# Reading the interface between a minibinder and a phage protein

The target is a phage protein, or possibly one domain of it. Its binding site is mostly helical and combines aliphatic surfaces, an aromatic patch and a scattering of polar and charged side chains.

Target sequence: MTNEVYERILAAANRQIAAYHKVAYDYGPDNTDFHQTYAMGQEDGAHAILFIIKQAIKKAAGMHTND

The binder is an 84-residue minibinder with three helices.

Starting sequence: SKKEFIKELEEKIKELEEGKTKKVEIINSKVVAYIRKKIKSGKLSPEEKKKLRDEIEDSKKLTEEFVKEQKKLLQEIKDILKSA

Co-folded model of the target and the binder:
């Protein structure tokens, strides 16, 4: 896994996390407490997906051979 | 290897589609906590009850959208790996 490839993957995942974070903590009059609560769950879910991606990268690196 | 990594991602996409992942459980638990808080108050007007039912219905649509967005992210990652 090259550093550039890893950074592109992180950027894609972080872009999604930031979108949900913005909704979760937007206290404007158009954003209801239900939508904020749901967006907090979406952000947590996106973080969990990023964690799974990182674990899979570590696993692939540990399983990597010269074959 | 890259092939093994892609296989693991495909399996995670399948688990997400089937609603068996911890990510969906986290979202559901926050919605459940929100609903329990509103019911526990014990003073929901007819208007508030209608709003809560509408929100429960909206949560189904939001969960479907979340799954769709996660599939797009995982596909983007697969495309990045293919270009590497």
């Amino acid at each position: 896994m090259t550093n550039e490839v890893y950074e592109r993957i992180l950027a894609a995942a972080n872009r999604q996390i930031a979108a949900y974070h913005k909704v979760a903590y937007d206290y404007g009059p158009d954003n209801t407490d239900f939508h904020q609560t749901y967006a907090m769950g979406q952000e947590d879910g996106a973080h969990a997906i990023l964690f799974i991606i990182k674990q899979a990268i570590k696993k692939a690196a540990g399983m990597h051979t010269n074959d | 290897s890259k092939k093994e990594f892609i296989k693991e991602l495909e399996e995670k996409i399948k688990e997400l589609e089937e609603g068996k992942t911890k990510k969906v459980e986290i979202i559901n638990s926050k919605v459940v906590a929100y609903i329990r808080k509103k019911i526990k108050s014990g003073k929901l007007s007819p208007e508030e009850k209608k709003k809560l039912r509408d929100e429960i219905e909206d949560s189904k649509k939001l969960t479907e959208e979340f799954v769709k967005e996660q599939k797009k992210l995982l596909q983007e990652i697969k495309d990045i790996l293919k270009s590497a």

Binder helix 1 lies against the target from I52 to A60. Helix 2 follows the target from D33 to I49, passing over G41 and G45. Helix 3 runs from target F34 and Y38, past Y20 and Q16, to I9 and V5.

All structures and binding effects here come from computed models of the complex, not from measurement. Each step makes one edit to the parent, meaning the best design so far, and is compared with it. Edited positions always belong to the binder.

## Helix 3 against target I9, I53 and the aromatic patch

Step 1 is I77->K, and its predicted outcome for engagement of the target is a large loss. In the parent, binder I77 rests against target I9 and I53. With lysine there, the complex has no reliable predicted arrangement, so new contacts cannot be read. A reasonable inference is that a charge is costly between these hydrophobic side chains, which offer nothing to replace the water it gives up. The parent keeps I77.

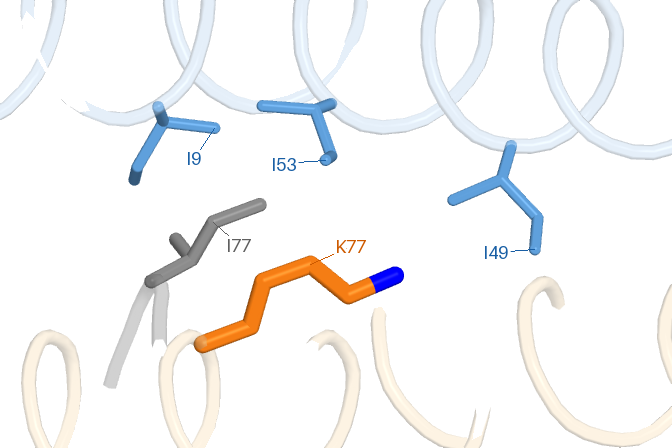
I77->K beside target I9, I49 and I53, with the old side chain in gray, the new one in orange and target residues in blue. Only one of the repeated predictions is pictured each time, with dashes for its possible hydrogen bonds; some don't hold up in repeat predictions, and the text doesn't count them.

Step 2 is E55->P, and here is the call: predicted binding is down. Binder E55 lies against target F34, whereas the proline variant cannot be placed on the target with confidence. Proline lacks the backbone NH needed for helical hydrogen bonding, so it may distort this part of helix 3. The edit is dropped.

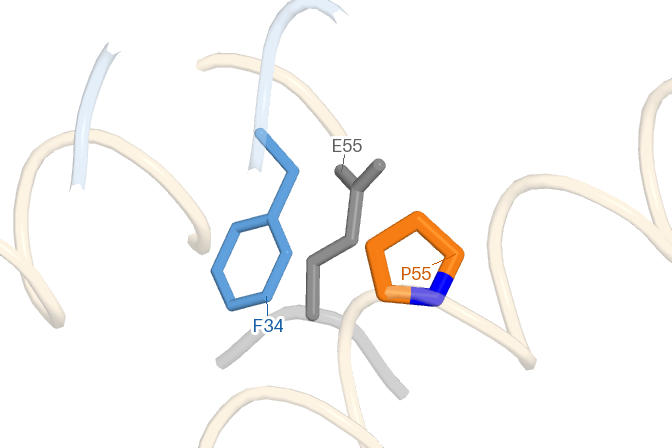
E55->P next to target F34.

In step 3, E55->Y is likely, relative to the parent, strongly detrimental to binding. The binding mode is again uncertain, so we cannot tell whether the contact with target F34 survives. Pairing one aromatic ring with another helps only when there is room, and tyrosine may be too bulky here. E55 stays.

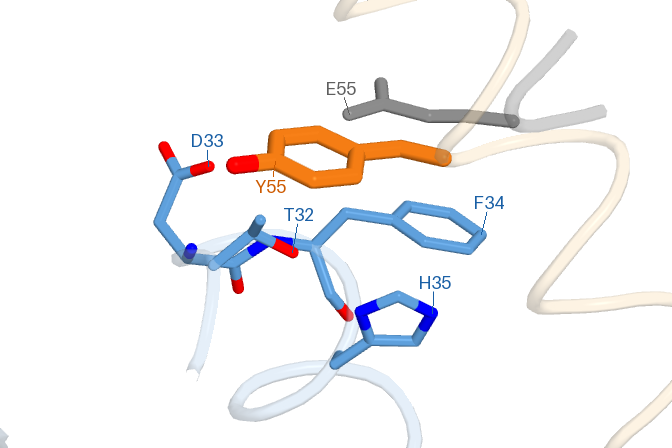
E55->Y, with the variant laid onto the parent's pose, near target T32, D33, F34 and H35.

Step 4 makes L62->N, and as a result much of the predicted affinity is lost. Binder L62 presses against target Y38, while the asparagine variant finds no convincing fit. Asparagine is close to leucine in size, but it is polar and less at home in a helix. It probably makes a poor cover for the tyrosine ring, and L62 is retained.

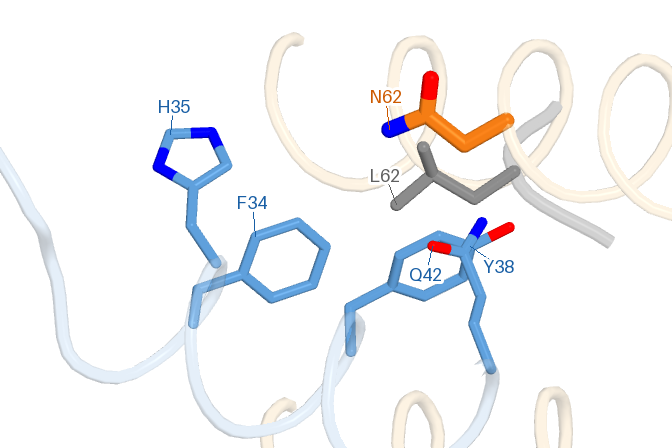
L62->N among target F34, H35, Y38 and Q42.

## Helix 1 along target I52 to A60

In step 5, the L9->G variant's engagement with the target likely fades sharply. Binder L9 only grazes target I53, yet the glycine variant has no well-defined placement. So slight a contact hardly explains the loss. Leucine may instead support the binder's own fold, which glycine would loosen by removing the side chain and freeing the backbone. The starting design remains the parent.

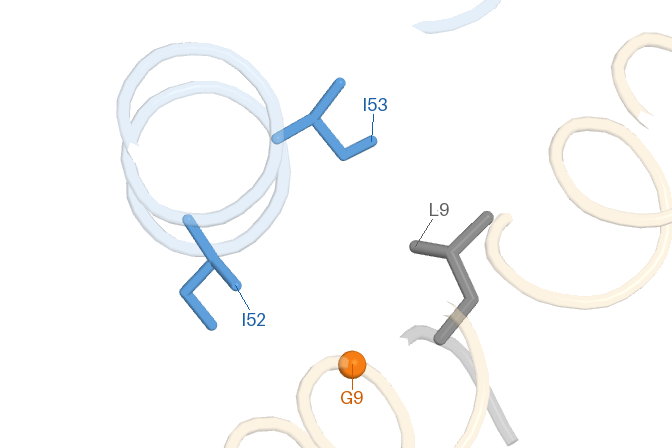
L9->G near target I52 and I53.

Step 6 is F5->I, and my read of the prediction is a probable gain in affinity. Binder F5 contacts target A56, I57 and A60, while I5 retains only A56. Elsewhere, binder E8 meets target I52, binder K23 forms a salt bridge with target D44, and binder K30 trades its own bridge to D44 for contact with target T37. Binder T63 loses a backbone hydrogen bond to target Y38, and binder F66 loses touch with target Y20.

The smaller hydrophobic side chain may let the binder settle differently, although these mixed changes do not clearly explain the gain. I5 is carried forward into the new parent.

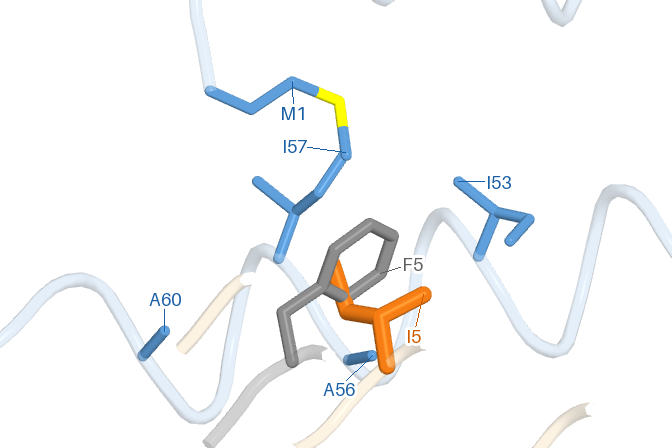
F5->I with target M1, I53, A56, I57 and A60.

Step 7 is K12->L, and its computed outcome for target engagement is an improvement. Both side chains lean on target I52, but leucine does so without bringing a charge to a nonpolar surface, which plausibly accounts for the benefit. Binder I5 now reaches target I57 and A60, and binder E8 shifts from target I52 to A56. The bridge from binder K23 to target D44 disappears, as does the contact of binder K30 with target T37. L12 joins I5 in the parent.

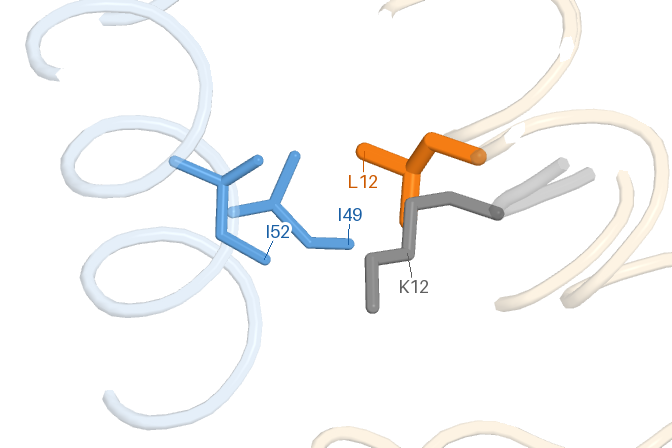
K12->L facing target I49 and I52.

## Helices 2 and 3 along target F34 to I52

Step 8 is S59->I, and the call is that modelled binding is flat. On helix 3, binder S59 touches target F34 and Y38, whereas I59 touches only F34. Helix 2 also adjusts: binder I27, for example, exchanges target Y38 for G45, and binder I26 leaves target D44, while binder V31 picks up target T37. The gains and losses may simply cancel. The parent keeps S59.

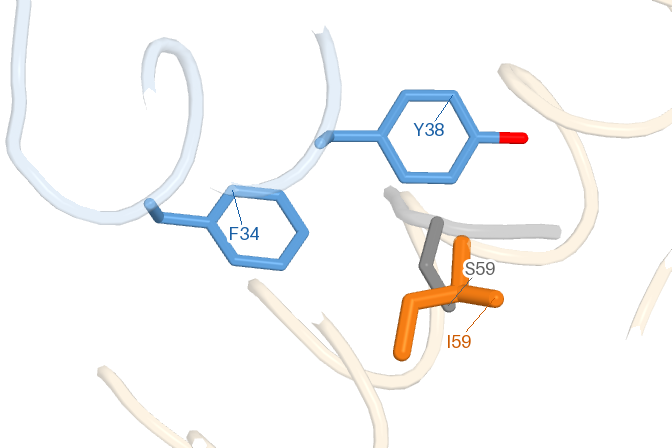
S59->I beside target F34 and Y38.

In step 9, K23->A is predicted to be strongly beneficial for binding relative to the parent. Binder K23, on helix 2, lies across target A48, I49 and I52. Alanine sits against target G45 and I49, and binder L12 now reaches I49 too.

Because target G45 has no side chain, a neighboring helix can approach it closely if its own side chain is short. Alanine probably suits that geometry, while also favoring a helix and removing a charge from nonpolar surroundings. The parent now carries I5, L12 and A23.

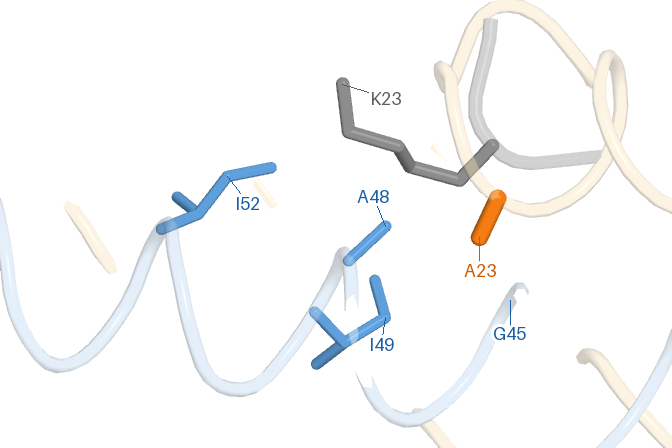
K23->A opposite target G45, A48, I49 and I52.

## Helix 3 beside target D33 to H35 and A12 to Y20

Step 10 makes E55->N, and as a result predicted affinity is neither gained nor lost. Asparagine preserves the contact with target F34 and removes a negative charge close to target D33, which gains a hydrogen bond from binder Y34. These apparently helpful changes bring no clear benefit, so E55 stays. Taken with steps 2 and 3, this suggests that backbone shape and bulk matter more here than charge.

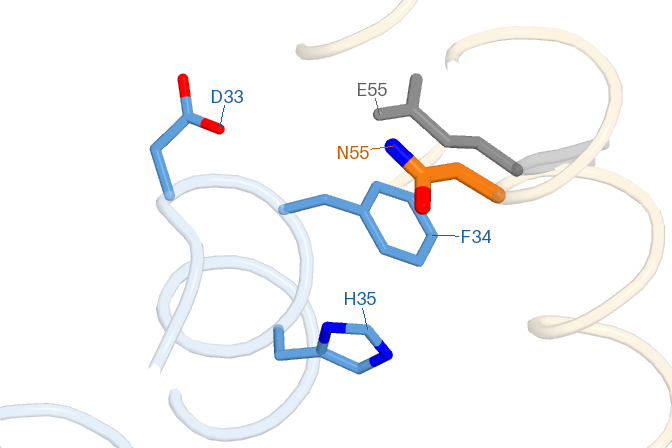
E55->N near target D33, F34 and H35.

In step 11, the E69->A variant's engagement with the target is expected to remain steady. Binder E69 lies against target Y20 and hydrogen bonds to it. Alanine gives up both interactions but keeps the backbone hydrogen bond to target Q16. A surface hydrogen bond competes with water, which may be why this one is worth little. The edit is not adopted.

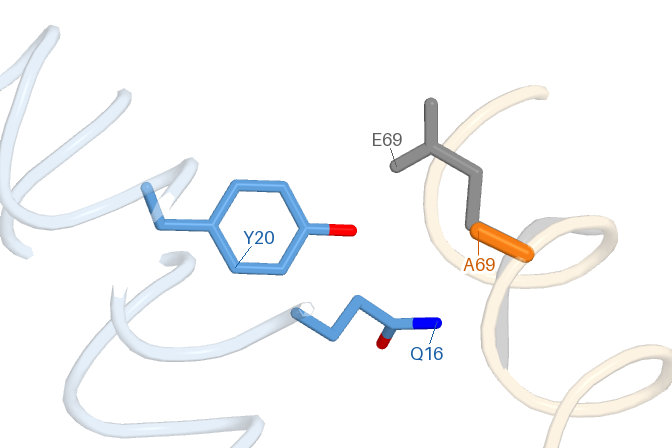
E69->A with target Q16 and Y20.

Step 12 is D58->K, and I read the prediction as probably no real difference in affinity. Binder D58 only brushes target F34 and H35. The longer lysine rests against both and hydrogen bonds to H35. Holding a flexible side chain still has a cost, which could offset the added contact. D58 remains.

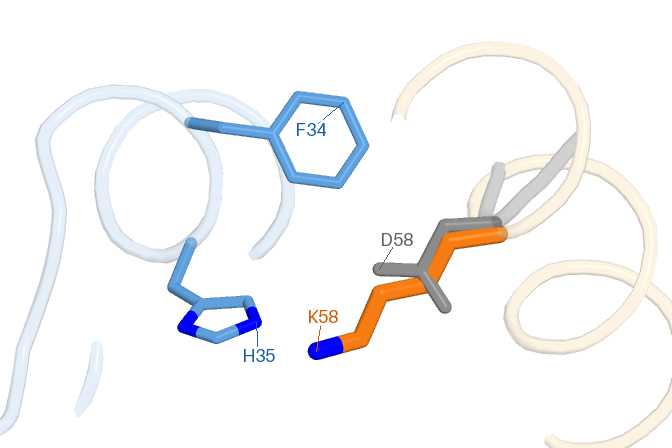
D58->K alongside target F34 and H35.

Step 13 is L73->N, and its predicted outcome for engagement is essentially no change. Binder L73 covers target A12, A13 and Q16. Asparagine stays against A12 and Q16 and adds a hydrogen bond to the A12 backbone. Meanwhile, binder L12 loses target I49, and binder E69 loses its backbone hydrogen bond to target Q16.

Compare step 4, where the same substitution is costly. Here the amide finds a polar partner, which may compensate for the lost packing. The parent keeps L73.

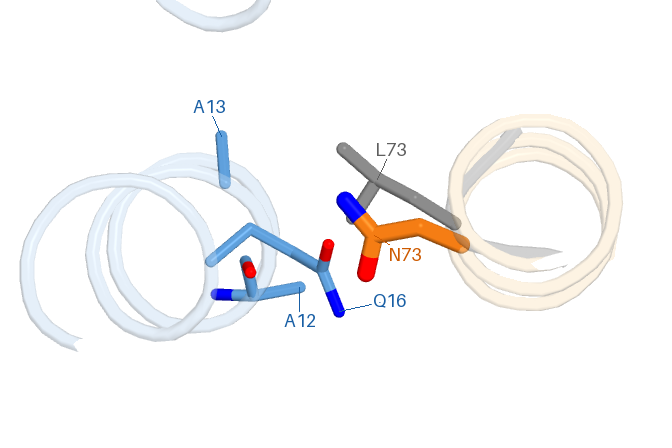
L73->N over target A12, A13 and Q16.

## The surfaces around target G45, I49 and I53

Step 14 is L12->V, and here is the call: computed binding is about level. Binder L12 is seated against target I49 and I52, which the shorter valine only just reaches. This suggests that the gain in step 7 owes more to replacing lysine with a nonpolar residue than to the exact fit of leucine. L12 is retained.

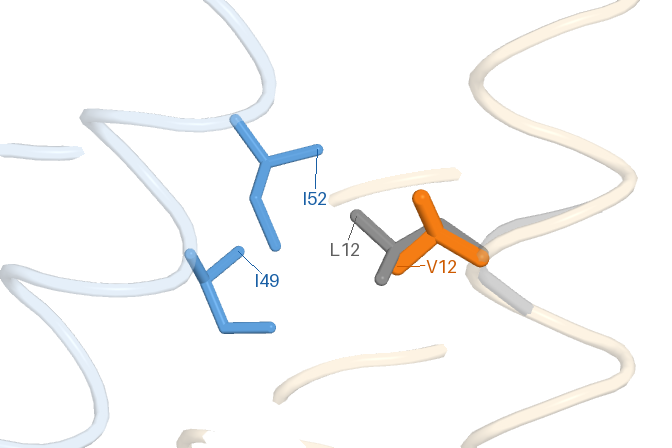
L12->V facing target I49 and I52.

In step 15, A23->L is likely detrimental to binding compared with the parent. Binder A23 contacts target G45 and I49, whereas leucine contacts A48 and I49. Like the lysine replaced in step 9, it reaches A48 and misses G45. Since leucine is uncharged, the result supports the inference that small size matters at this position. A23 stays.

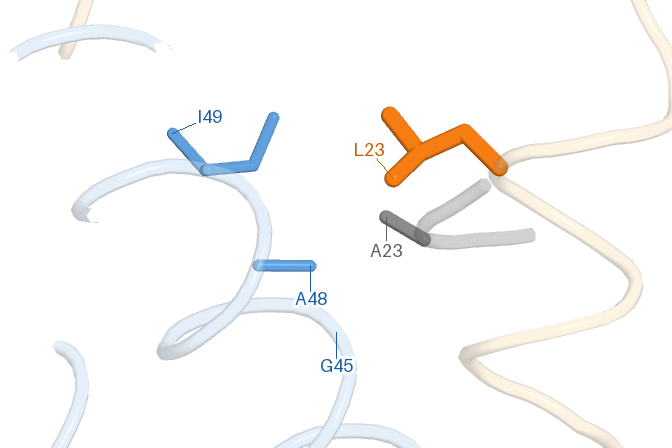
A23->L opposite target G45, A48 and I49.

Step 16 makes I77->V, with no real gain or loss in expected affinity. Valine meets target I9 and I53 just as isoleucine does. Set beside the lysine of step 1, this suggests that the position needs hydrophobic character but can spare a carbon. The parent keeps I77.

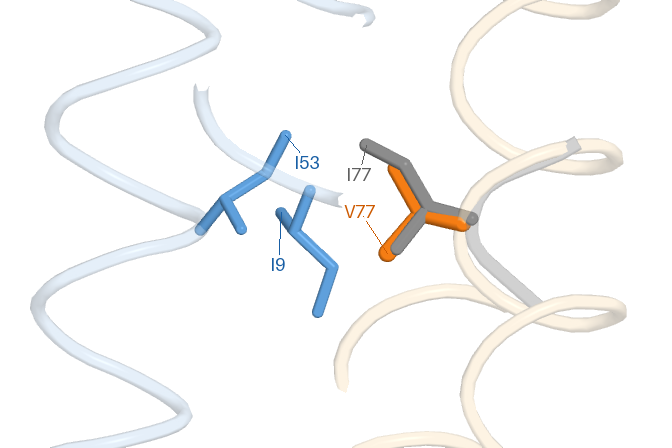
I77->V beside target I9 and I53.

In step 17, the I26->H variant's modelled engagement with the target holds steady. Either side chain lies against target D44 and G45 from helix 2. Binder L16 gains contact with target I49, while the salt bridge from binder K30 to target D44, present in this parent, is lost. This partly polar spot seems to accept either chemistry, and the edit is not carried forward.

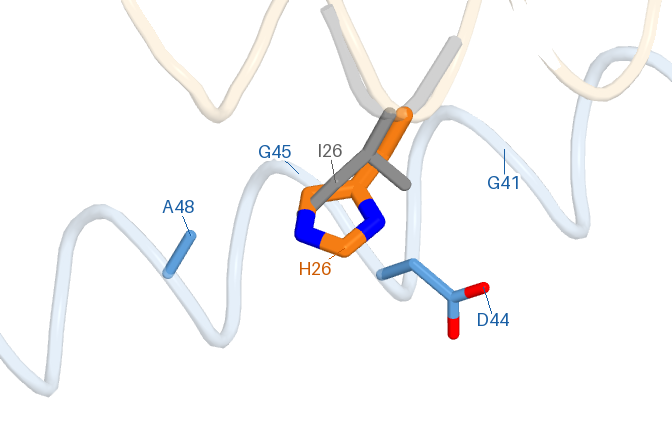
I26->H near target G41, D44, G45 and A48.

## The interface as a whole

The best design is the step 9 variant, which combines F5->I, K12->L and K23->A. It is predicted to bind far better than the starting design.

Final sequence: SKKEIIKELEELIKELEEGKTKAVEIINSKVVAYIRKKIKSGKLSPEEKKKLRDEIEDSKKLTEEFVKEQKKLLQEIKDILKSA

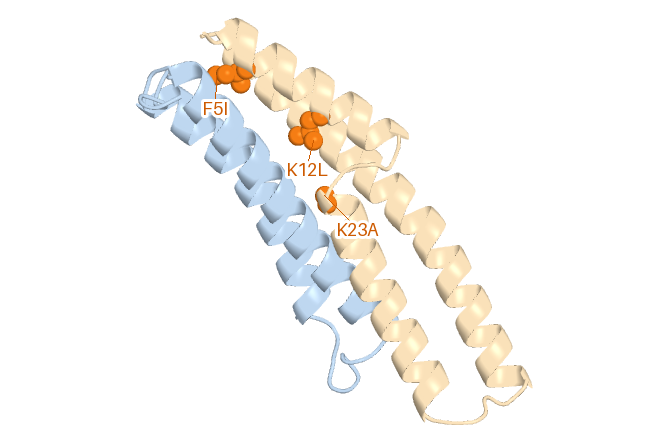
The whole final complex, with the target in pale blue, the binder in pale orange and the side chains that differ from the start as orange spheres.

The predictions favor a binder that meets the target's aliphatic surface with nonpolar side chains of suitable size. Position 5 does better with isoleucine than phenylalanine near target I57 and A60. Position 12 takes leucine or valine beside target I49 and I52, and position 77 takes isoleucine or valine against target I9 and I53. Position 23 favors alanine over target G45. Leucine is favored at position 62, against target Y38, and at position 9, where it may support the fold.

Binder I27, V31, Y34, T63 and F66 also contact the target's aromatic residues, and binder E8, K30 and E76 form salt bridges with target K59, D44 and R15, respectively. No edit tests these positions. Positions 26, 58, 59, 69 and 73 each tolerate the one alternative tried, and position 55 accepts glutamate or asparagine.

The predictions argue against lysine at positions 12, 23 and 77, a large side chain at 23, asparagine at 62, glycine at 9, and proline or tyrosine at 55.